The site on this ArsR family transcriptional regulator from Sulfobacillus poses a mixed chemical problem. Its helices and loops set arginines and small polar groups beside prolines, cysteines and other nonpolar side chains. A binder has to cover the greasy surface without leaving buried charges or hydrogen-bonding groups unpaired.

Target sequence: MTTEEVSILFKALSDQTRLRMVTLLSRREYCNCEFVSIFGISQPAISRHIARLKEARLIHERRPGQWIYYSLNPSTWDRLPSFSQILEDLGQHDAVILRTVDQAPGCPVPDHERH

The starting design is a helical minibinder of 94 residues: QSEEDVEDLIDDAYMLKQNIISSEEARREAREKLKDEEDKRKFEKLAKEYAKLMEKAEELADDDEEELKKVEKAIDEKYKEIKRLLEEILRRLR

In silico complex, binder last:
Amino acid sequence: MTTEEVSILFKALSDQTRLRMVTLLSRREYCNCEFVSIFGISQPAISRHIARLKEARLIHERRPGQWIYYSLNPSTWDRLPSFSQILEDLGQHDAVILRTVDQAPGCPVPDHERH
Amino acid sequence: QSEEDVEDLIDDAYMLKQNIISSEEARREAREKLKDEEDKRKFEKLAKEYAKLMEKAEELADDDEEELKKVEKAIDEKYKEIKRLLEEILRRLR
């Protein structure tokens, strides 16, 4: 990886929320609504953080249906094995992440009944 | 267009709020569920305005909390306009 690429990654990860997001994503995929619930901030705020992670090529998205799911970008993280270990260590000590692991909220059903 | 198609659009509008259906492709797919040209035009205008507001939110710096709140309010109001349009269309089909 170039110095420029690494600088972009560090800038994207200098925010506590984004660092927690990639730490969670190192364990499984998450959708937008899960991040809203976990961090207790607005959907546009989550979207802003997601945009920063996408610009740094740290995450991928897929849209198999009604929800957008995010995962770590292996092209980037496979080149950073030592940093992936740092994320695993954070996941064992960070209070927000530990609380999240105990609760798997899932994405909500729409607010009206279908049928 | 059927009630089921419009009900799917109401669910899609809710998903816009939850997962940011801002892509041109997603907007085009939702519009195709409507058959009335006036309804299509109204929906496309509102959905495009919604997408622009989400782009504004995404472009804000990490510390622009006051401006983010203004954009969030505008997004919520635009979502309500979209939902009202779709509910009106559904009512006409019933």

All structures and binding effects described here are computed predictions, not measurements. Each mutant is compared with its parent, the best design up to that point.

## Mutant 1: I10V

Ile10 lies in the binder's first helix, and its contacts are unknown because the starting design cannot be placed reliably on the target. With valine, predicted binding is about the same, so the parent stays. Val10 has no consistent partner on the target, which may be why losing a methylene matters little.

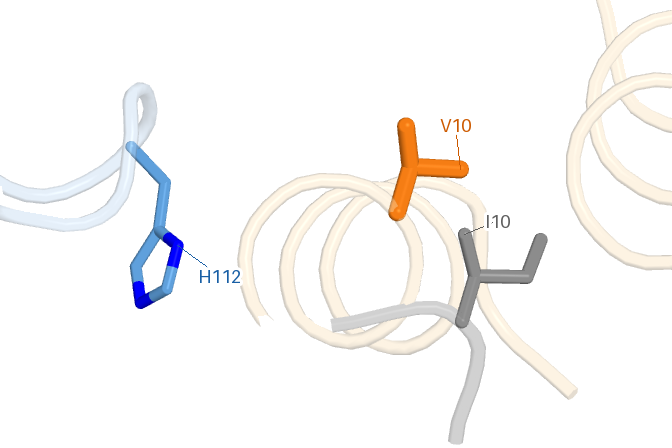
I10V near target His112, with the old side chain in gray, the new one in orange and the target's residues in blue. Dashes in these pictures mark polar contacts in a single prediction; the text goes by what most predictions agree on, which may be fewer bonds.

## Mutant 2: E58D

This mutation shortens Glu58 in the binder's third helix, whose contacts are likewise unknown. The mutant is a poorer predicted binder and is dropped. Its placement remains uncertain, so no contact explains the loss.

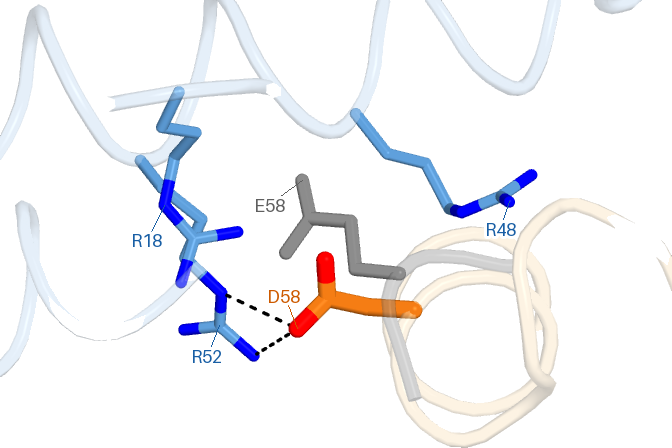
E58D with target Arg18, Arg48 and Arg52, the old binder overlaid on the new pose.

## Mutant 3: E25W

An indole replaces the carboxylate of Glu25, in the second helix of the still unplaced binder. The result is a better predicted binder and becomes the parent. The complex now has a defined arrangement, with Trp25 lying against target Gly65 and Gln66. A broad, flat ring probably suits this loop because glycine leaves its backbone exposed.

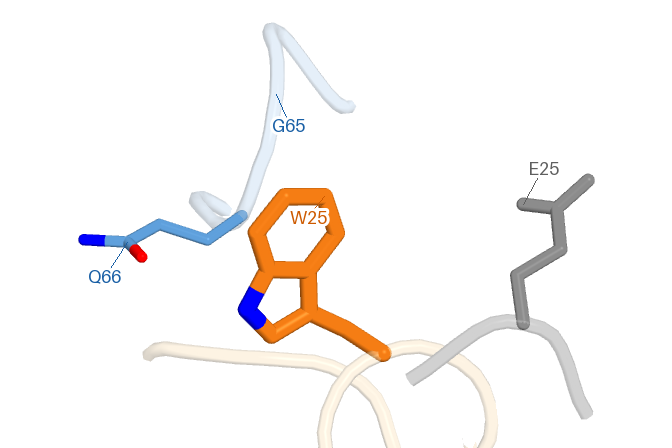
E25W with target Gly65 and Gln66, the old binder overlaid on the new pose.

## Mutant 4: D64E

Asp64, in a binder loop, only grazes target Arg48. Lengthening it to glutamate gives a better predicted binder, which is carried forward. Glu64 meets Arg48 just as lightly, while binder Asp11 and Ile20 lose their respective contacts with target Pro110 and Cys107. The contacts do not account for the gain.

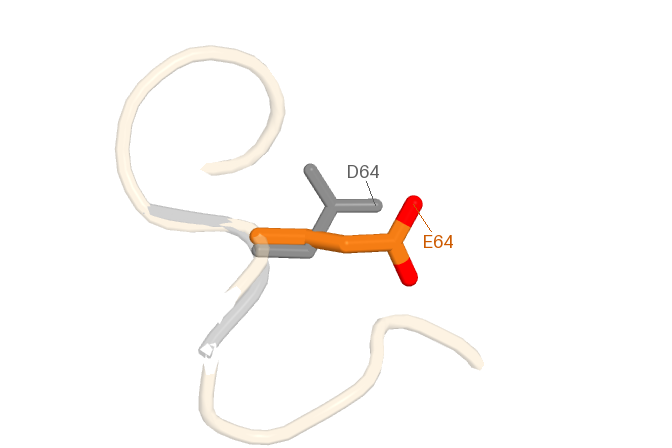
D64E, with no target residue near enough to draw.

## Mutant 5: E58L

In this parent, binder Glu58 rests against target Ser47 and Ala51 and makes a backbone hydrogen bond to Arg52. With leucine there, the mutant is a far poorer predicted binder and is discarded. It can no longer be placed reliably. A purely hydrocarbon side chain may be ill suited to these polar, arginine-rich surroundings.

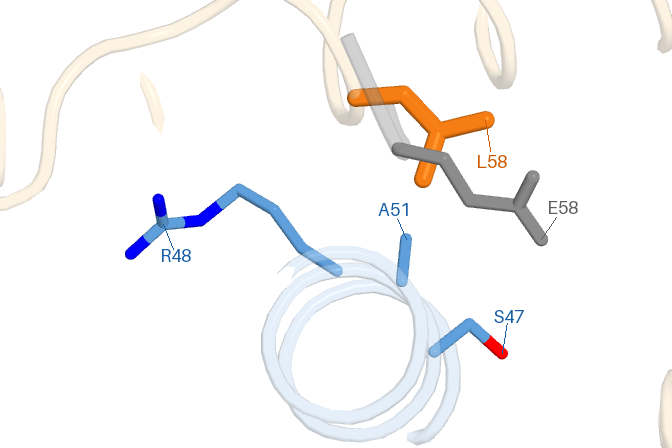
E58L beside target Ser47, Arg48 and Ala51.

## Mutant 6: E58Q

Glutamine keeps the shape of binder Glu58 but removes its charge next to target Ser47, Ala51 and Arg52. This makes a poorer predicted binder, and glutamate stays. The packing and backbone hydrogen bond both survive, so the contacts leave the loss unexplained.

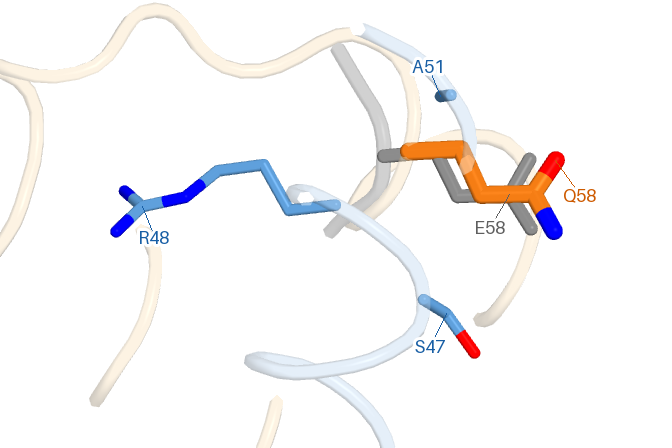
E58Q beside target Ser47, Arg48 and Ala51.

## Mutant 7: N19G

Binder Asn19, in the loop after the first helix, sits against target Asn32 and Gln43 and hydrogen-bonds to Tyr70. Removing its side chain yields a far better predicted binder, the new parent. Gly19 only brushes target Asn32, Gln43 and Ile68, but neighbouring binder Ile20 regains target Cys107. Glycine's small size and backbone freedom probably let the loop settle better, outweighing the lost hydrogen bond.

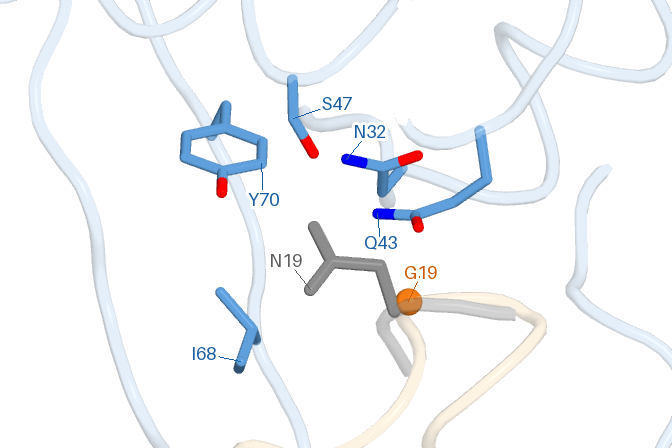
N19G among target Asn32, Gln43, Ser47, Ile68 and Tyr70.

## Mutant 8: I21T

Ile21, in the same binder loop, leans on target Gln66. Threonine leaves predicted binding essentially unchanged and is not adopted. Thr21 keeps that contact, suggesting that either branched side chain can serve. Elsewhere, binder Asp11 comes near the similarly charged target Glu113.

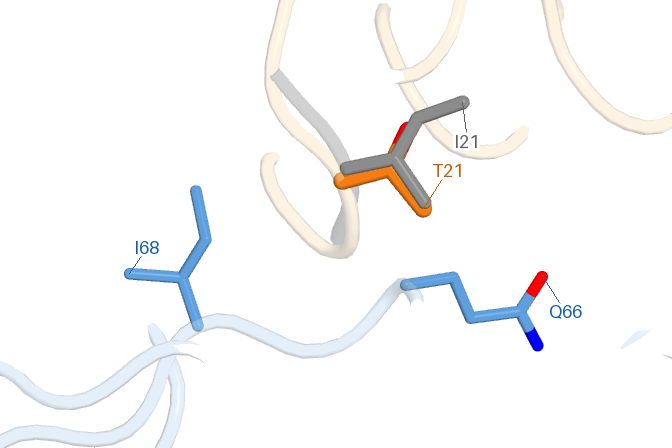
I21T with target Gln66 and Ile68.

## Mutant 9: E58T

A short, hydroxyl-bearing side chain replaces binder Glu58, which contacts target Ser47, Ala51 and Arg52. The mutant is neither a better nor a poorer predicted binder, so the parent stands. Thr58 preserves those contacts, although binder Ser22 loses a hydrogen bond to target Arg63. Negative charge thus seems dispensable here, yet the aspartate and glutamine results suggest that polarity alone is not enough.

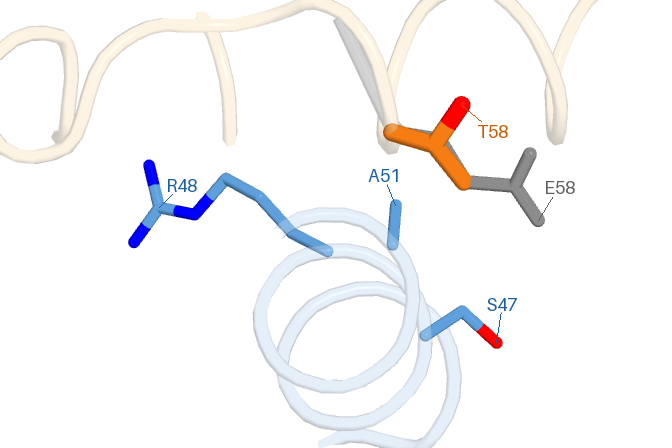
E58T beside target Ser47, Arg48 and Ala51.

## Mutant 10: E3G

Glu3, near the start of the binder's first helix, makes no lasting contact with the target. Glycine gives a comparable predicted binder and is not kept. Gly3 also finds no partner, and any loosening of this helix end probably spares the interface.

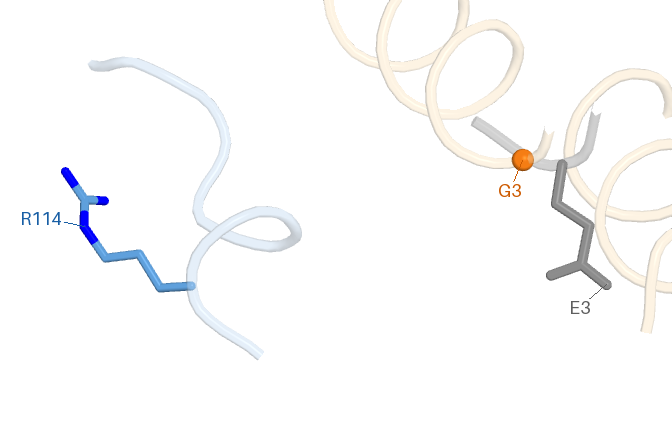
E3G with target Arg114.

## Mutant 11: E65Q

Glu65, in the binder's fourth helix, forms a salt bridge with target Arg48. Predicted binding holds level with the neutral amide, and the parent is retained. Gln65 only skims Arg48, and binder Ala61 loses its backbone hydrogen bond to that arginine. Binder Asp62 picks up a salt bridge to it, however, which may compensate.

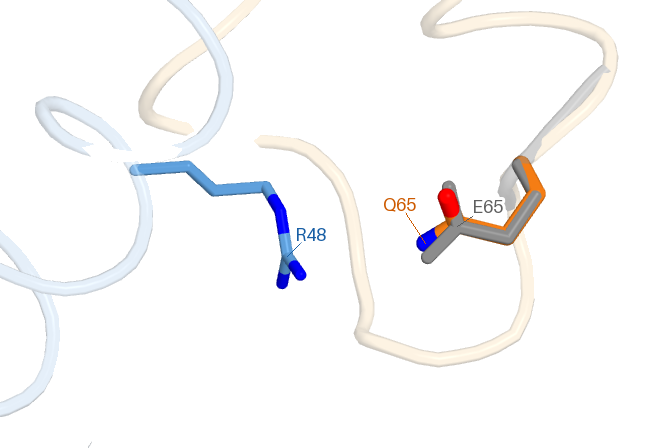
E65Q next to target Arg48.

## Mutant 12: R41K

Arg41, in the binder's third helix, has no regular target partner. The lysine mutant is an equivalent predicted binder and is set aside. Lys41 keeps the charge and also stays off the interface, which likely explains the tolerance.

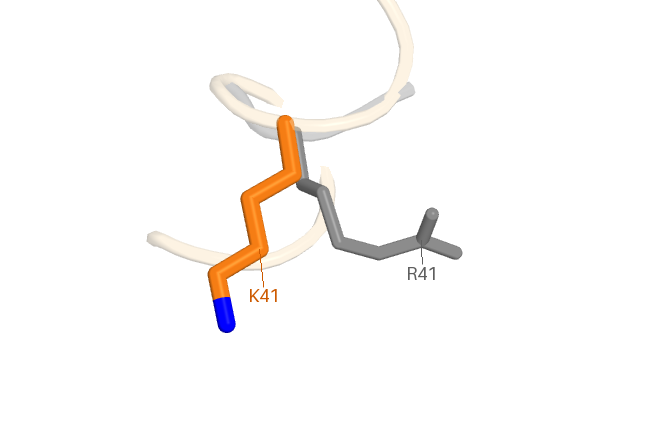
R41K, with no target residue in drawing range.

## Mutant 13: I20M

Binder loop residue Ile20 nestles among target Cys33, Trp67 and Cys107, and its backbone hydrogen-bonds to that of target Ile68. Methionine makes a better predicted binder, which takes over as parent. Met20 keeps all these contacts and adds target Val109, while binder Ile21 gains target Trp67. The longer, unbranched chain appears to reach further across this nonpolar patch.

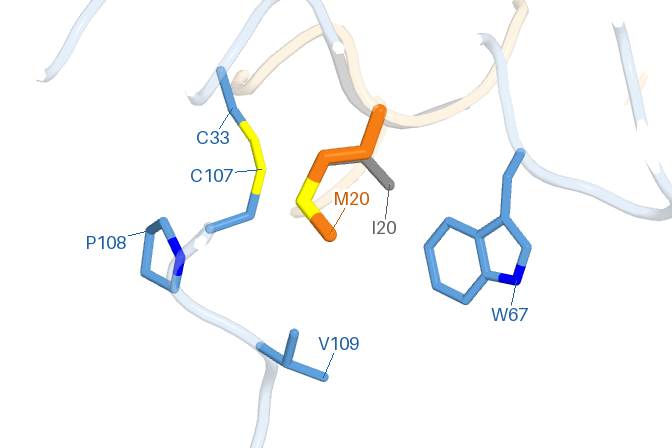
I20M among target Cys33, Trp67, Cys107, Pro108 and Val109.

## Mutant 14: K17A

Lys17, late in the binder's first helix, makes glancing contact with target Gln43. Trimming it to alanine has little effect on predicted binding, and lysine stays. Ala17 makes a similarly faint contact, so the long, charged chain probably contributes little.

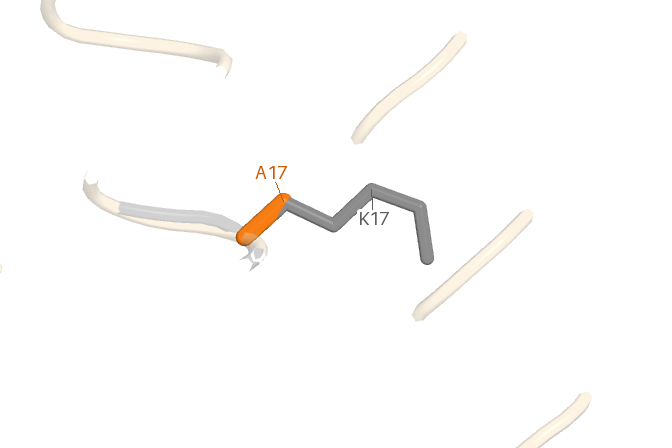
K17A, with no target residue close enough to show.

## Mutant 15: W25K

Binder Trp25 covers target Gly65 and Gln66. Exchanging it for lysine produces a poorer predicted binder, so tryptophan remains. Lys25 reaches only Gln66, and binder Met15 and Ile21 lose target Pro110 and Trp67, respectively. Since glutamate also fares worse than tryptophan, the ring may steady this part of the interface as flexible, charged chains cannot.

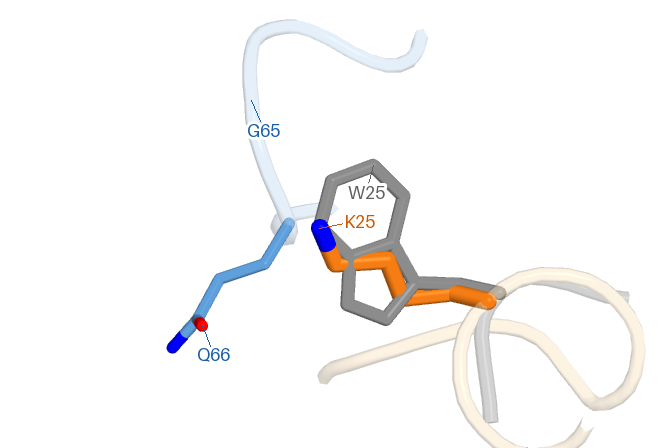
W25K with target Gly65 and Gln66.

## Mutant 16: E72A

Glu72, in the binder's fourth helix, hydrogen-bonds to target Ser42 and lies against both Ser42 and Pro44. The alanine mutant is about as good a predicted binder as the parent, which stays. Ala72 retains only Pro44, and binder Leu68 now meets that proline too, perhaps offsetting the missing hydrogen bond. Binder Asp11 and Met15 both lose contact with target Pro110.

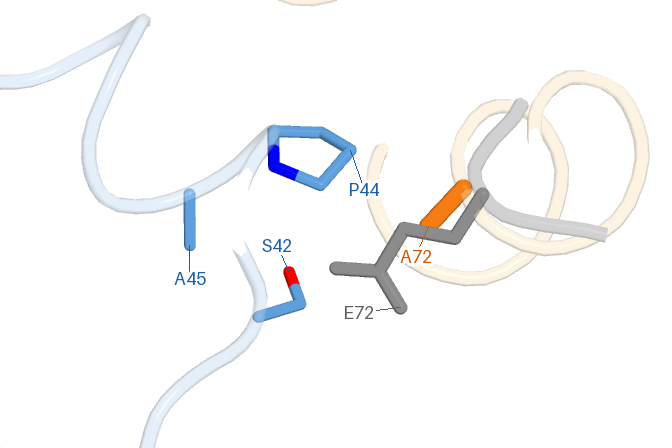
E72A with target Ser42, Pro44 and Ala45.

## Mutant 17: K17G

This mutation removes the whole side chain of binder Lys17, which lightly touches target Gln43. Predicted binding is much the same, and the parent is kept. Gly17 still grazes Gln43, though binder Ile21 parts from target Trp67. As with alanine, the side chain here seems to matter little.

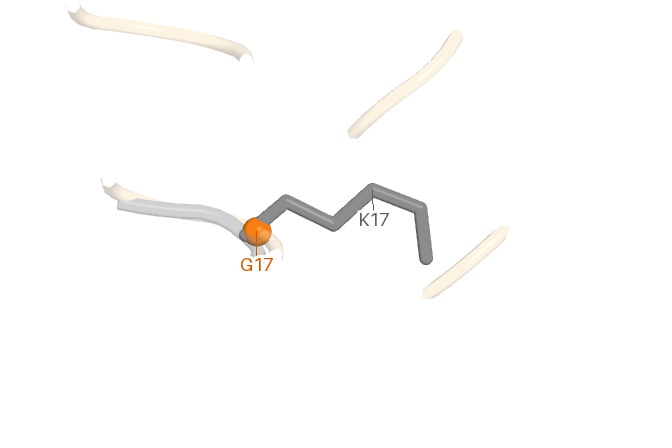
K17G, with no target residue near enough to draw.

## What the target favors

The best design combines E25W, D64E, N19G and I20M. It is a far better predicted binder than the start, and its interface is modelled with confidence.

Final sequence: QSEEDVEDLIDDAYMLKQGMISSEWARREAREKLKDEEDKRKFEKLAKEYAKLMEKAEELADDEEEELKKVEKAIDEKYKEIKRLLEEILRRLR

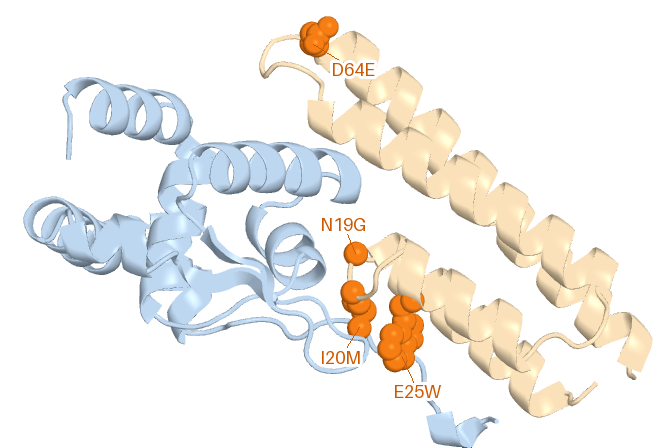
The final complex, with the target in pale blue, the binder in pale orange and the side chains that differ from the start as orange spheres.

The predictions favor a binder loop that fits closely to the target's nonpolar patch, with glycine at 19 and a long, flexible hydrophobe, methionine, at 20. Backbone hydrogen bonds join binder Gln18 to target Cys33 and binder Met20 to target Ile68. Nearby, binder Met15 covers target Trp67 and Pro110, and position 21 accepts isoleucine or threonine. Position 25 does best with tryptophan over target Gly65 and Gln66.

Along the target's helical face, binder Met54, Glu72 and Ile75 surround Pro44, and binder Leu68 meets Ala45. Binder Asp62 and Glu65 pair with target Arg18 and Arg48, although Asp62 also lies near the like-charged target Asp15. On the binder, the predictions prefer glutamate or threonine at 58, and glutamate over aspartate at 64, for reasons the contacts do not reveal. The salt bridge at 65 and the hydrogen bond at 72 each appear expendable, and the mutations tried at 3, 10, 17 and 41 make little difference.

The predictions argue against asparagine at binder position 19, glutamate or lysine at 25, and aspartate, glutamine or especially leucine at 58.